Side-chain swaps in a nanobody against 7,8-dihydroneopterin aldolase from Maricaulaceae

Target: MKLEPVRPGAAPAARPAHAGERTSVRVRGLRLEAEVGVYDSERGRRQPVRIDLTAEVDASAASPSGRLAEAVNYAALAETVRQIVLSRHHDLLEDLAQLIADTLFADPRITRLNLEIDKLTALDDADSVGVTLERWR

Starting nanobody, numbered sequentially: QVQLVQSGGGLVQAGGSLRLSCAASVRDFEDYNMGWYRQAPGKQRELVADIFRGGTTIYADSGKGRFTISRDNAKNTVYLQMNRLKPEDTAVYYCHALTLDYSGEKAWGQGTQVTVSS

All structures and binding outcomes here are computer predictions, not measurements.

Problem: What does Leu100Arg do to the predicted affinity of the template, the best design so far?

Solution: It reduces it sharply. In the binder's CDR3, Leu100 packs against target Ala76 and Leu77 and forms a backbone hydrogen bond with Asn73. Arginine leaves no dependable pose, perhaps because its charge suits this greasy patch poorly.

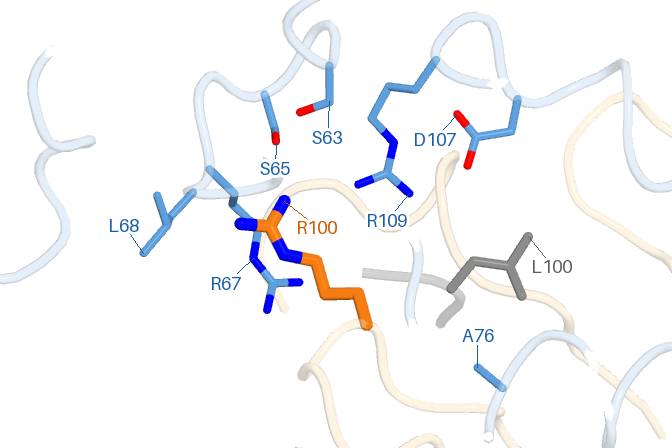
Leu100Arg overlaid on the template's pose near target Ala76, Asp107 and Arg109, with the old side chain gray, the new orange and target residues blue. These views use one predicted model apiece and draw its polar contacts as dashes; the discussion ignores those that don't recur across predictions.

Problem: What is the binding verdict on Tyr32Asp?

Solution: Indifferent, with no real change predicted. Neither residue holds a lasting target contact from this CDR1 position, although binder Lys106 gains packing against target Glu79.

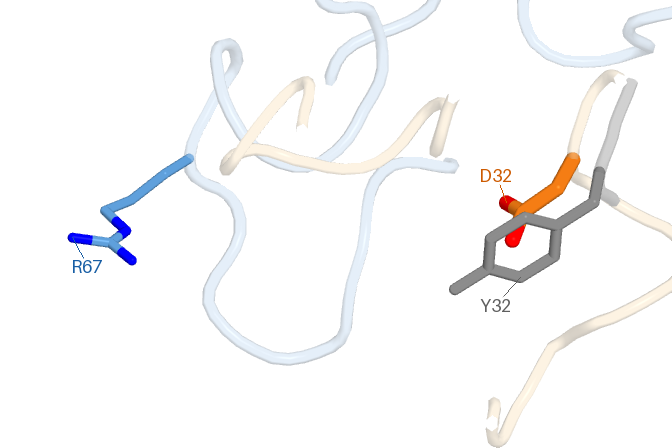
Tyr32Asp with target Arg67.

Problem: Does Leu100Lys give a better, worse or equivalent binder?

Solution: A worse one, by prediction. Leucine's contacts with target Asn73, Ala76 and Leu77 give way to an uncertain pose, again suggesting that positive charge is unwelcome here.

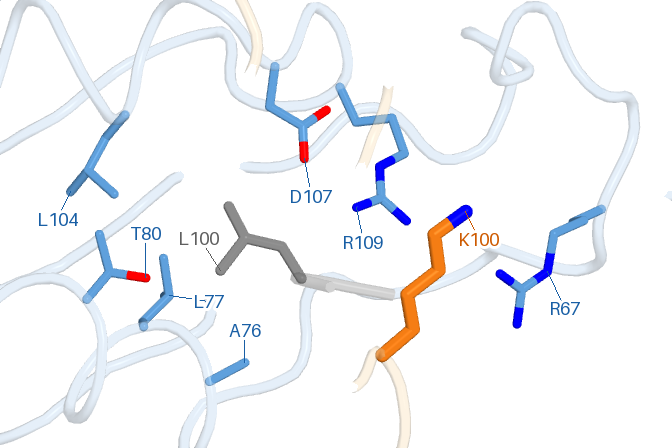
Leu100Lys overlaid on the template's pose near target Ala76, Leu77 and Arg109.

Problem: Following Leu100His, how does the binder compare with the template?

Solution: It is predicted to bind far worse, and cannot be placed reliably. Histidine is usually uncharged, so its polarity may be enough to spoil the packing against target Ala76 and Leu77.

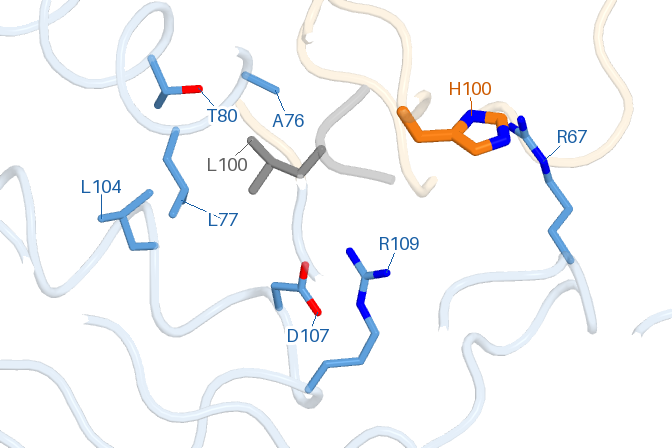
Leu100His overlaid on the template's pose near target Ala76, Leu77 and Thr80.

Problem: Should we expect Gly54Thr to boost binding?

Solution: No, expect a steep decline. Gly54 in CDR2 only grazes target Ala106, yet threonine leaves the pose unresolved. The loop may need glycine's small size or backbone freedom.

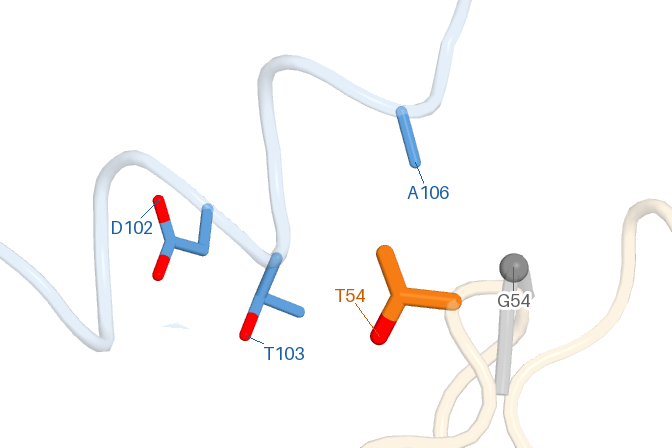
Gly54Thr with target Asp102, Thr103 and Ala106.

Problem: Does Ile58Phe make the binder less effective?

Solution: Yes, much less in the prediction. Ile58 in CDR2 rests against target Ile84, Ser87 and Leu99, while phenylalanine yields no convincing complex. Both are hydrophobic, so shape is the likely difficulty.

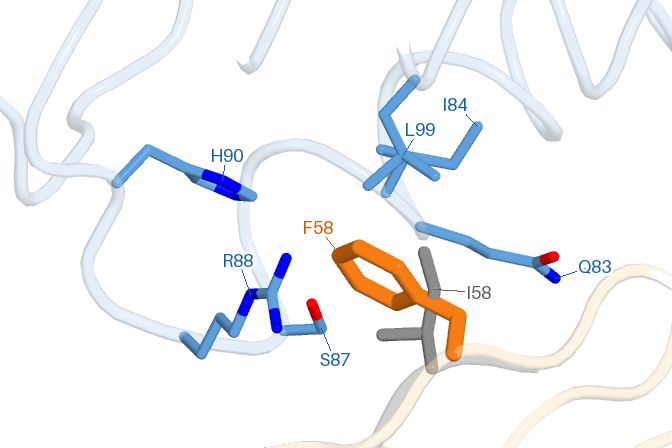
Ile58Phe with target Ile84, Ser87 and Leu99.

Problem: What does Ile58Tyr do to affinity?

Solution: It greatly reduces predicted affinity, and the placement becomes uncertain. A ring, even with a hydroxyl, seems too bulky for isoleucine's space beside target Ile84, Ser87 and Leu99.

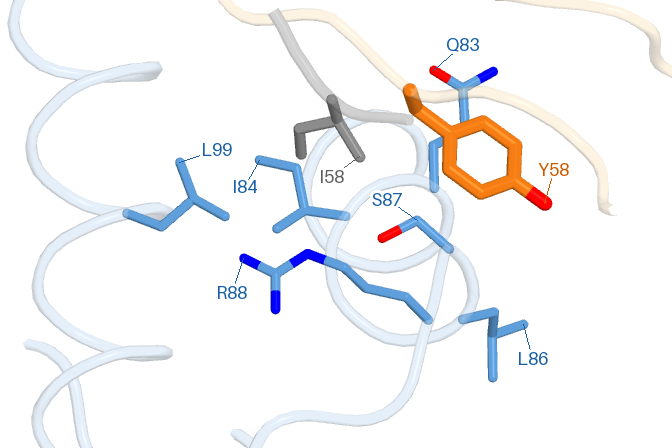
Ile58Tyr with target Gln83, Ile84, Ser87 and Leu99.

Problem: What is the verdict on Asp28His?

Solution: Essentially unchanged predicted binding. Asp28 in CDR1 brushes target Arg67, whereas histidine packs against target Ser65 and hydrogen bonds to its backbone. These new contacts bring no evident benefit.

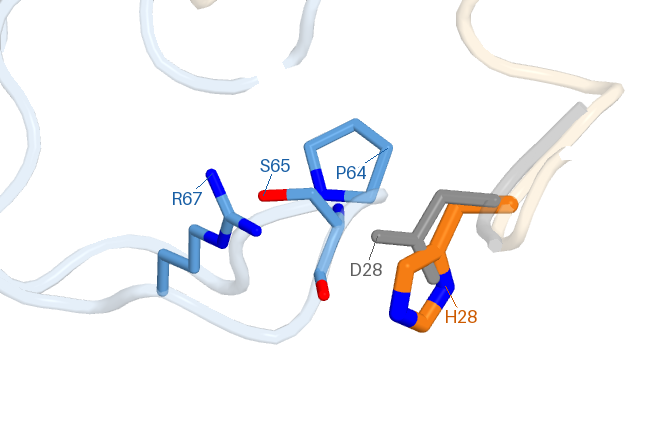
Asp28His with target Pro64, Ser65 and Arg67.

Problem: Is the Asp50Glu design better, worse or equivalent?

Solution: It is a better predicted binder and becomes the template. This CDR2 residue only skims target Gln83 before and after, so its own contacts do not explain the gain. Elsewhere, binder Asp61 now packs against target Arg88 and hydrogen bonds to the His89 backbone, and binder Tyr102 gains a backbone hydrogen bond with target Ala71. The longer side chain may subtly reseat the binder.

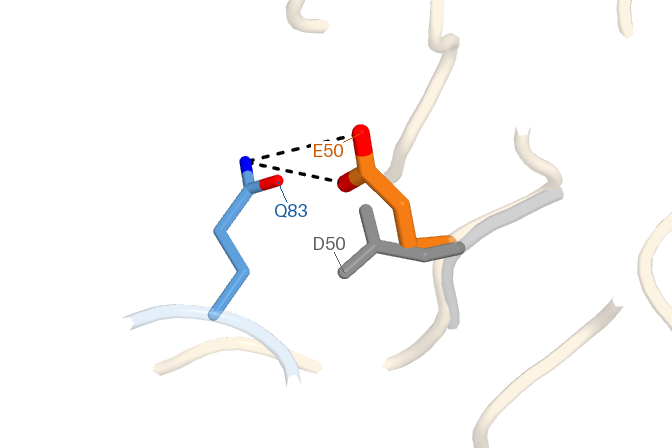
Asp50Glu with target Gln83.

Problem: How does Asp101Thr compare with the template?

Solution: It is predicted to bind comparably and is not kept. Asp101 in CDR3 lightly touches target Ala71, Asn73 and Arg109, and threonine still grazes Ala71 and Arg109. Hydrogen bonds from binder Asn33 to target Thr80 and binder Tyr102 to target Ala71 disappear at no apparent cost.

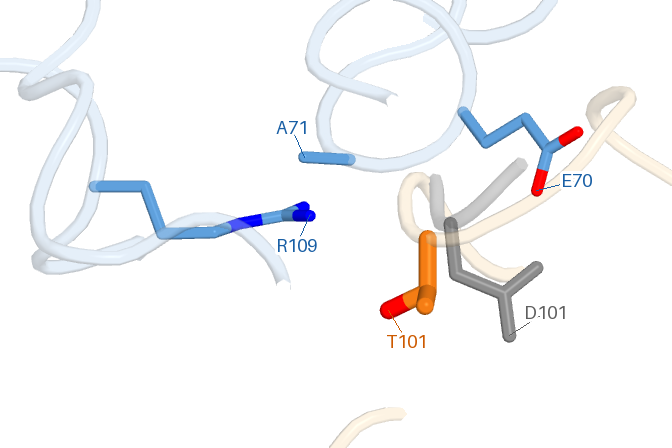
Asp101Thr with target Glu70, Ala71 and Arg109.

Problem: Should we expect a boost from Ile58His?

Solution: No, expect a large drop. Isoleucine's packing on target Ile84, Ser87 and Leu99 gives way to an unreliable pose. As with phenylalanine and tyrosine, a flat ring appears to fit badly.

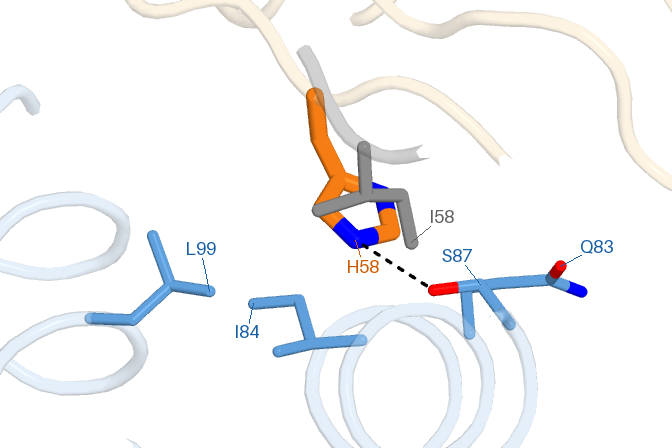
Ile58His with target Ile84, Ser87 and Leu99.

Problem: Does Thr56Ile make the binder less effective?

Solution: No, it is predicted to be more effective, and the swap joins the template. Thr56 in CDR2 just reaches target Leu99 and Thr103. Isoleucine packs against target Asp102, although binder Ile58 loses its packing on target Leu99. The larger nonpolar side chain probably covers this helix surface better.

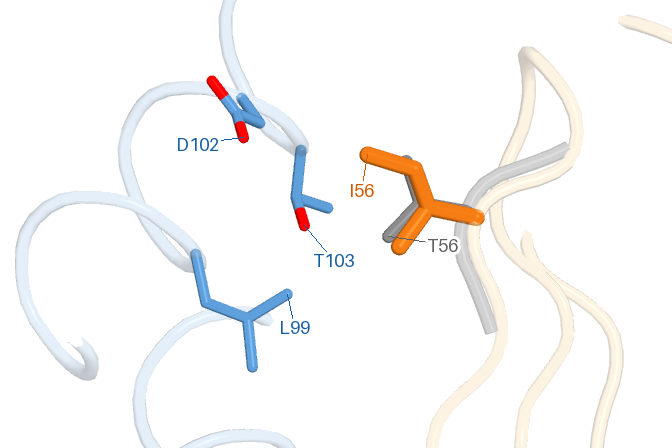
Thr56Ile with target Leu99, Asp102 and Thr103.

Problem: What does Gly104Asp do to affinity?

Solution: It lowers predicted affinity. Gly104 in CDR3 grazes target Asn73, while aspartate finds no steady partner. Binder Asn33 loses its hydrogen bond to target Thr80, and binder Glu50 and Leu98 lose packing on target Gln83 and Ala76, respectively. Replacing glycine may reshape the loop and shift the binder.

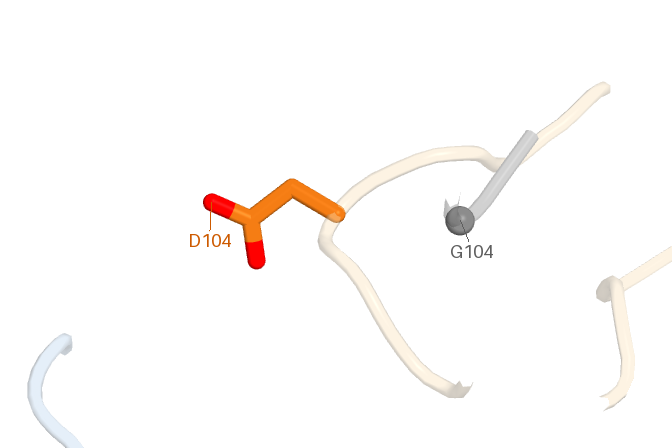
Gly104Asp with the old binder overlaid on the new pose and no target residue near enough to draw.

Problem: What is the verdict on Arg53Ser?

Solution: No real change is predicted, so the template stands. Arg53 in CDR2 packs and forms a salt bridge with target Asp107, but lies near the like-charged Arg109. Serine merely brushes target Pro64. Binder Ile58 loses packing on target Gln83, and binder Leu100 a backbone hydrogen bond to target Arg109. Relieved repulsion may compensate, as may new contacts from binder Asp28, Glu30 and Asp31 to target Arg67, Ser65 and Ser63, respectively.

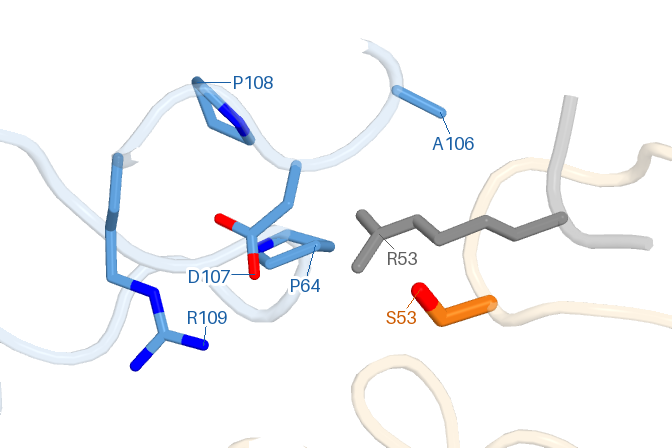
Arg53Ser with target Pro64, Asp107 and Arg109.

Problem: Does Leu100Tyr give a better, worse or equivalent binder?

Solution: A better one by prediction, and it becomes the template. Tyrosine keeps leucine's contacts with target Asn73, Ala76 and Leu77, though not the backbone bond to Arg109. It adds packing against target Thr80, Leu104 and Asp107, plus a hydrogen bond to Thr80. Binder Tyr102 also trades packing on target Glu70 for Ala69 and Asn73. The site evidently has room, and seems to prefer a largely nonpolar ring to arginine, lysine or the more polar histidine.

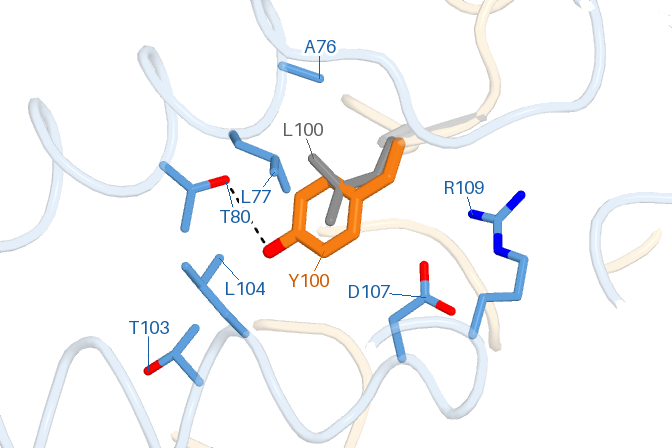
Leu100Tyr with target Ala76, Leu77, Thr80, Leu104 and Asp107.

Problem: After Phe52Leu, how does the binder compare with the template?

Solution: It is predicted to bind far worse, with no trustworthy pose. Phe52 in CDR2 lies against target Thr80, Ile84 and Thr103, and the smaller leucine probably cannot span them.

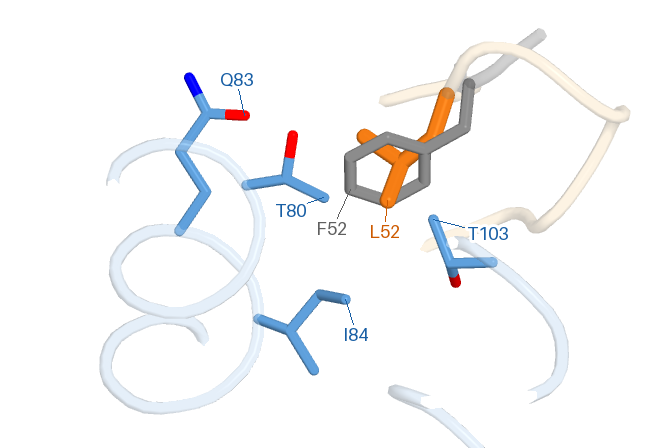
Phe52Leu with target Thr80, Ile84 and Thr103.

Problem: Should we expect Ile56Lys to boost binding?

Solution: No, expect a severe decline. Binder Ile56 now packs against target Asp102 and Thr103. Lysine might in principle pair with that aspartate, but no settled pose emerges. Compact nonpolar packing seems to matter more here than opposite charge.

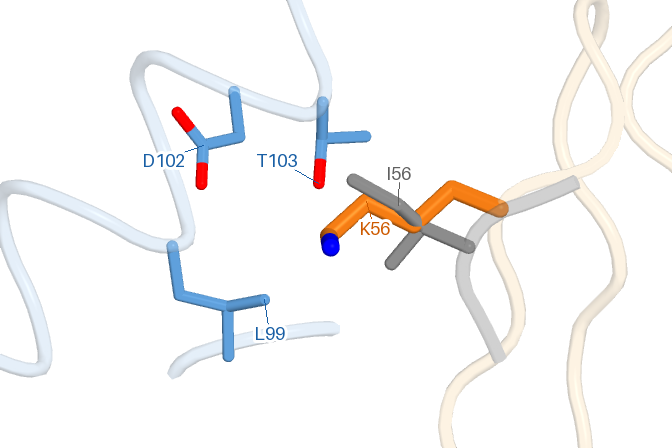
Ile56Lys with target Leu99, Asp102 and Thr103.

The best design combines Asp50Glu, Thr56Ile and Leu100Tyr. It is predicted to bind far better than the starting nanobody, with a confidently modelled interface.

Final sequence: QVQLVQSGGGLVQAGGSLRLSCAASVRDFEDYNMGWYRQAPGKQRELVAEIFRGGITIYADSGKGRFTISRDNAKNTVYLQMNRLKPEDTAVYYCHALTYDYSGEKAWGQGTQVTVSS

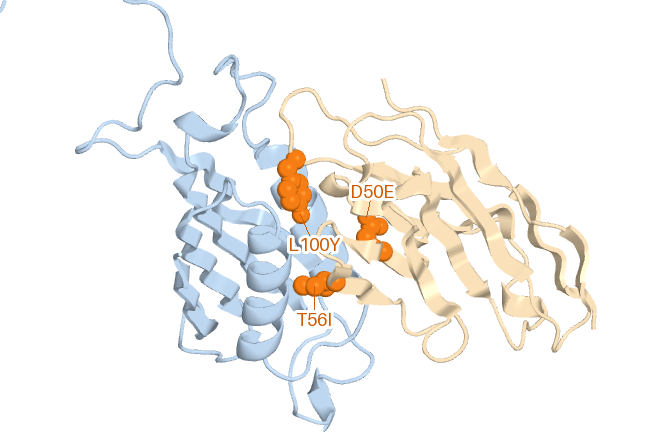
The final complex, with the target pale blue, the binder pale orange and the side chains that differ from the start as orange spheres.

The predictions favor closely fitted, mostly nonpolar side chains against this target's helices. Binder position 100 does best with tyrosine, which packs from target Ala76 and Leu77 across to Leu104 and hydrogen bonds to Thr80. Position 52 favors phenylalanine against target Thr80, Ile84 and Thr103. Isoleucine suits both 56, against target Asp102 and Thr103, and 58, against target Gln83, Ile84 and Ser87.

Polar contacts complete the modelled interface. Glutamate is favored at binder position 50, where it hydrogen bonds to target Gln83 in the final design. Binder residues 100, 102 and 103 form backbone hydrogen bonds with target Asn73, Ala71 and Ala69. Binder positions 28, 32, 53 and 101 each tolerate the swap tried, so even the salt bridge at 53 appears dispensable.

The predictions argue against arginine, lysine or histidine at binder position 100, rings at 58, leucine at 52 and lysine at 56. They also favor keeping the glycines at 54 and 104, despite how little these touch the target.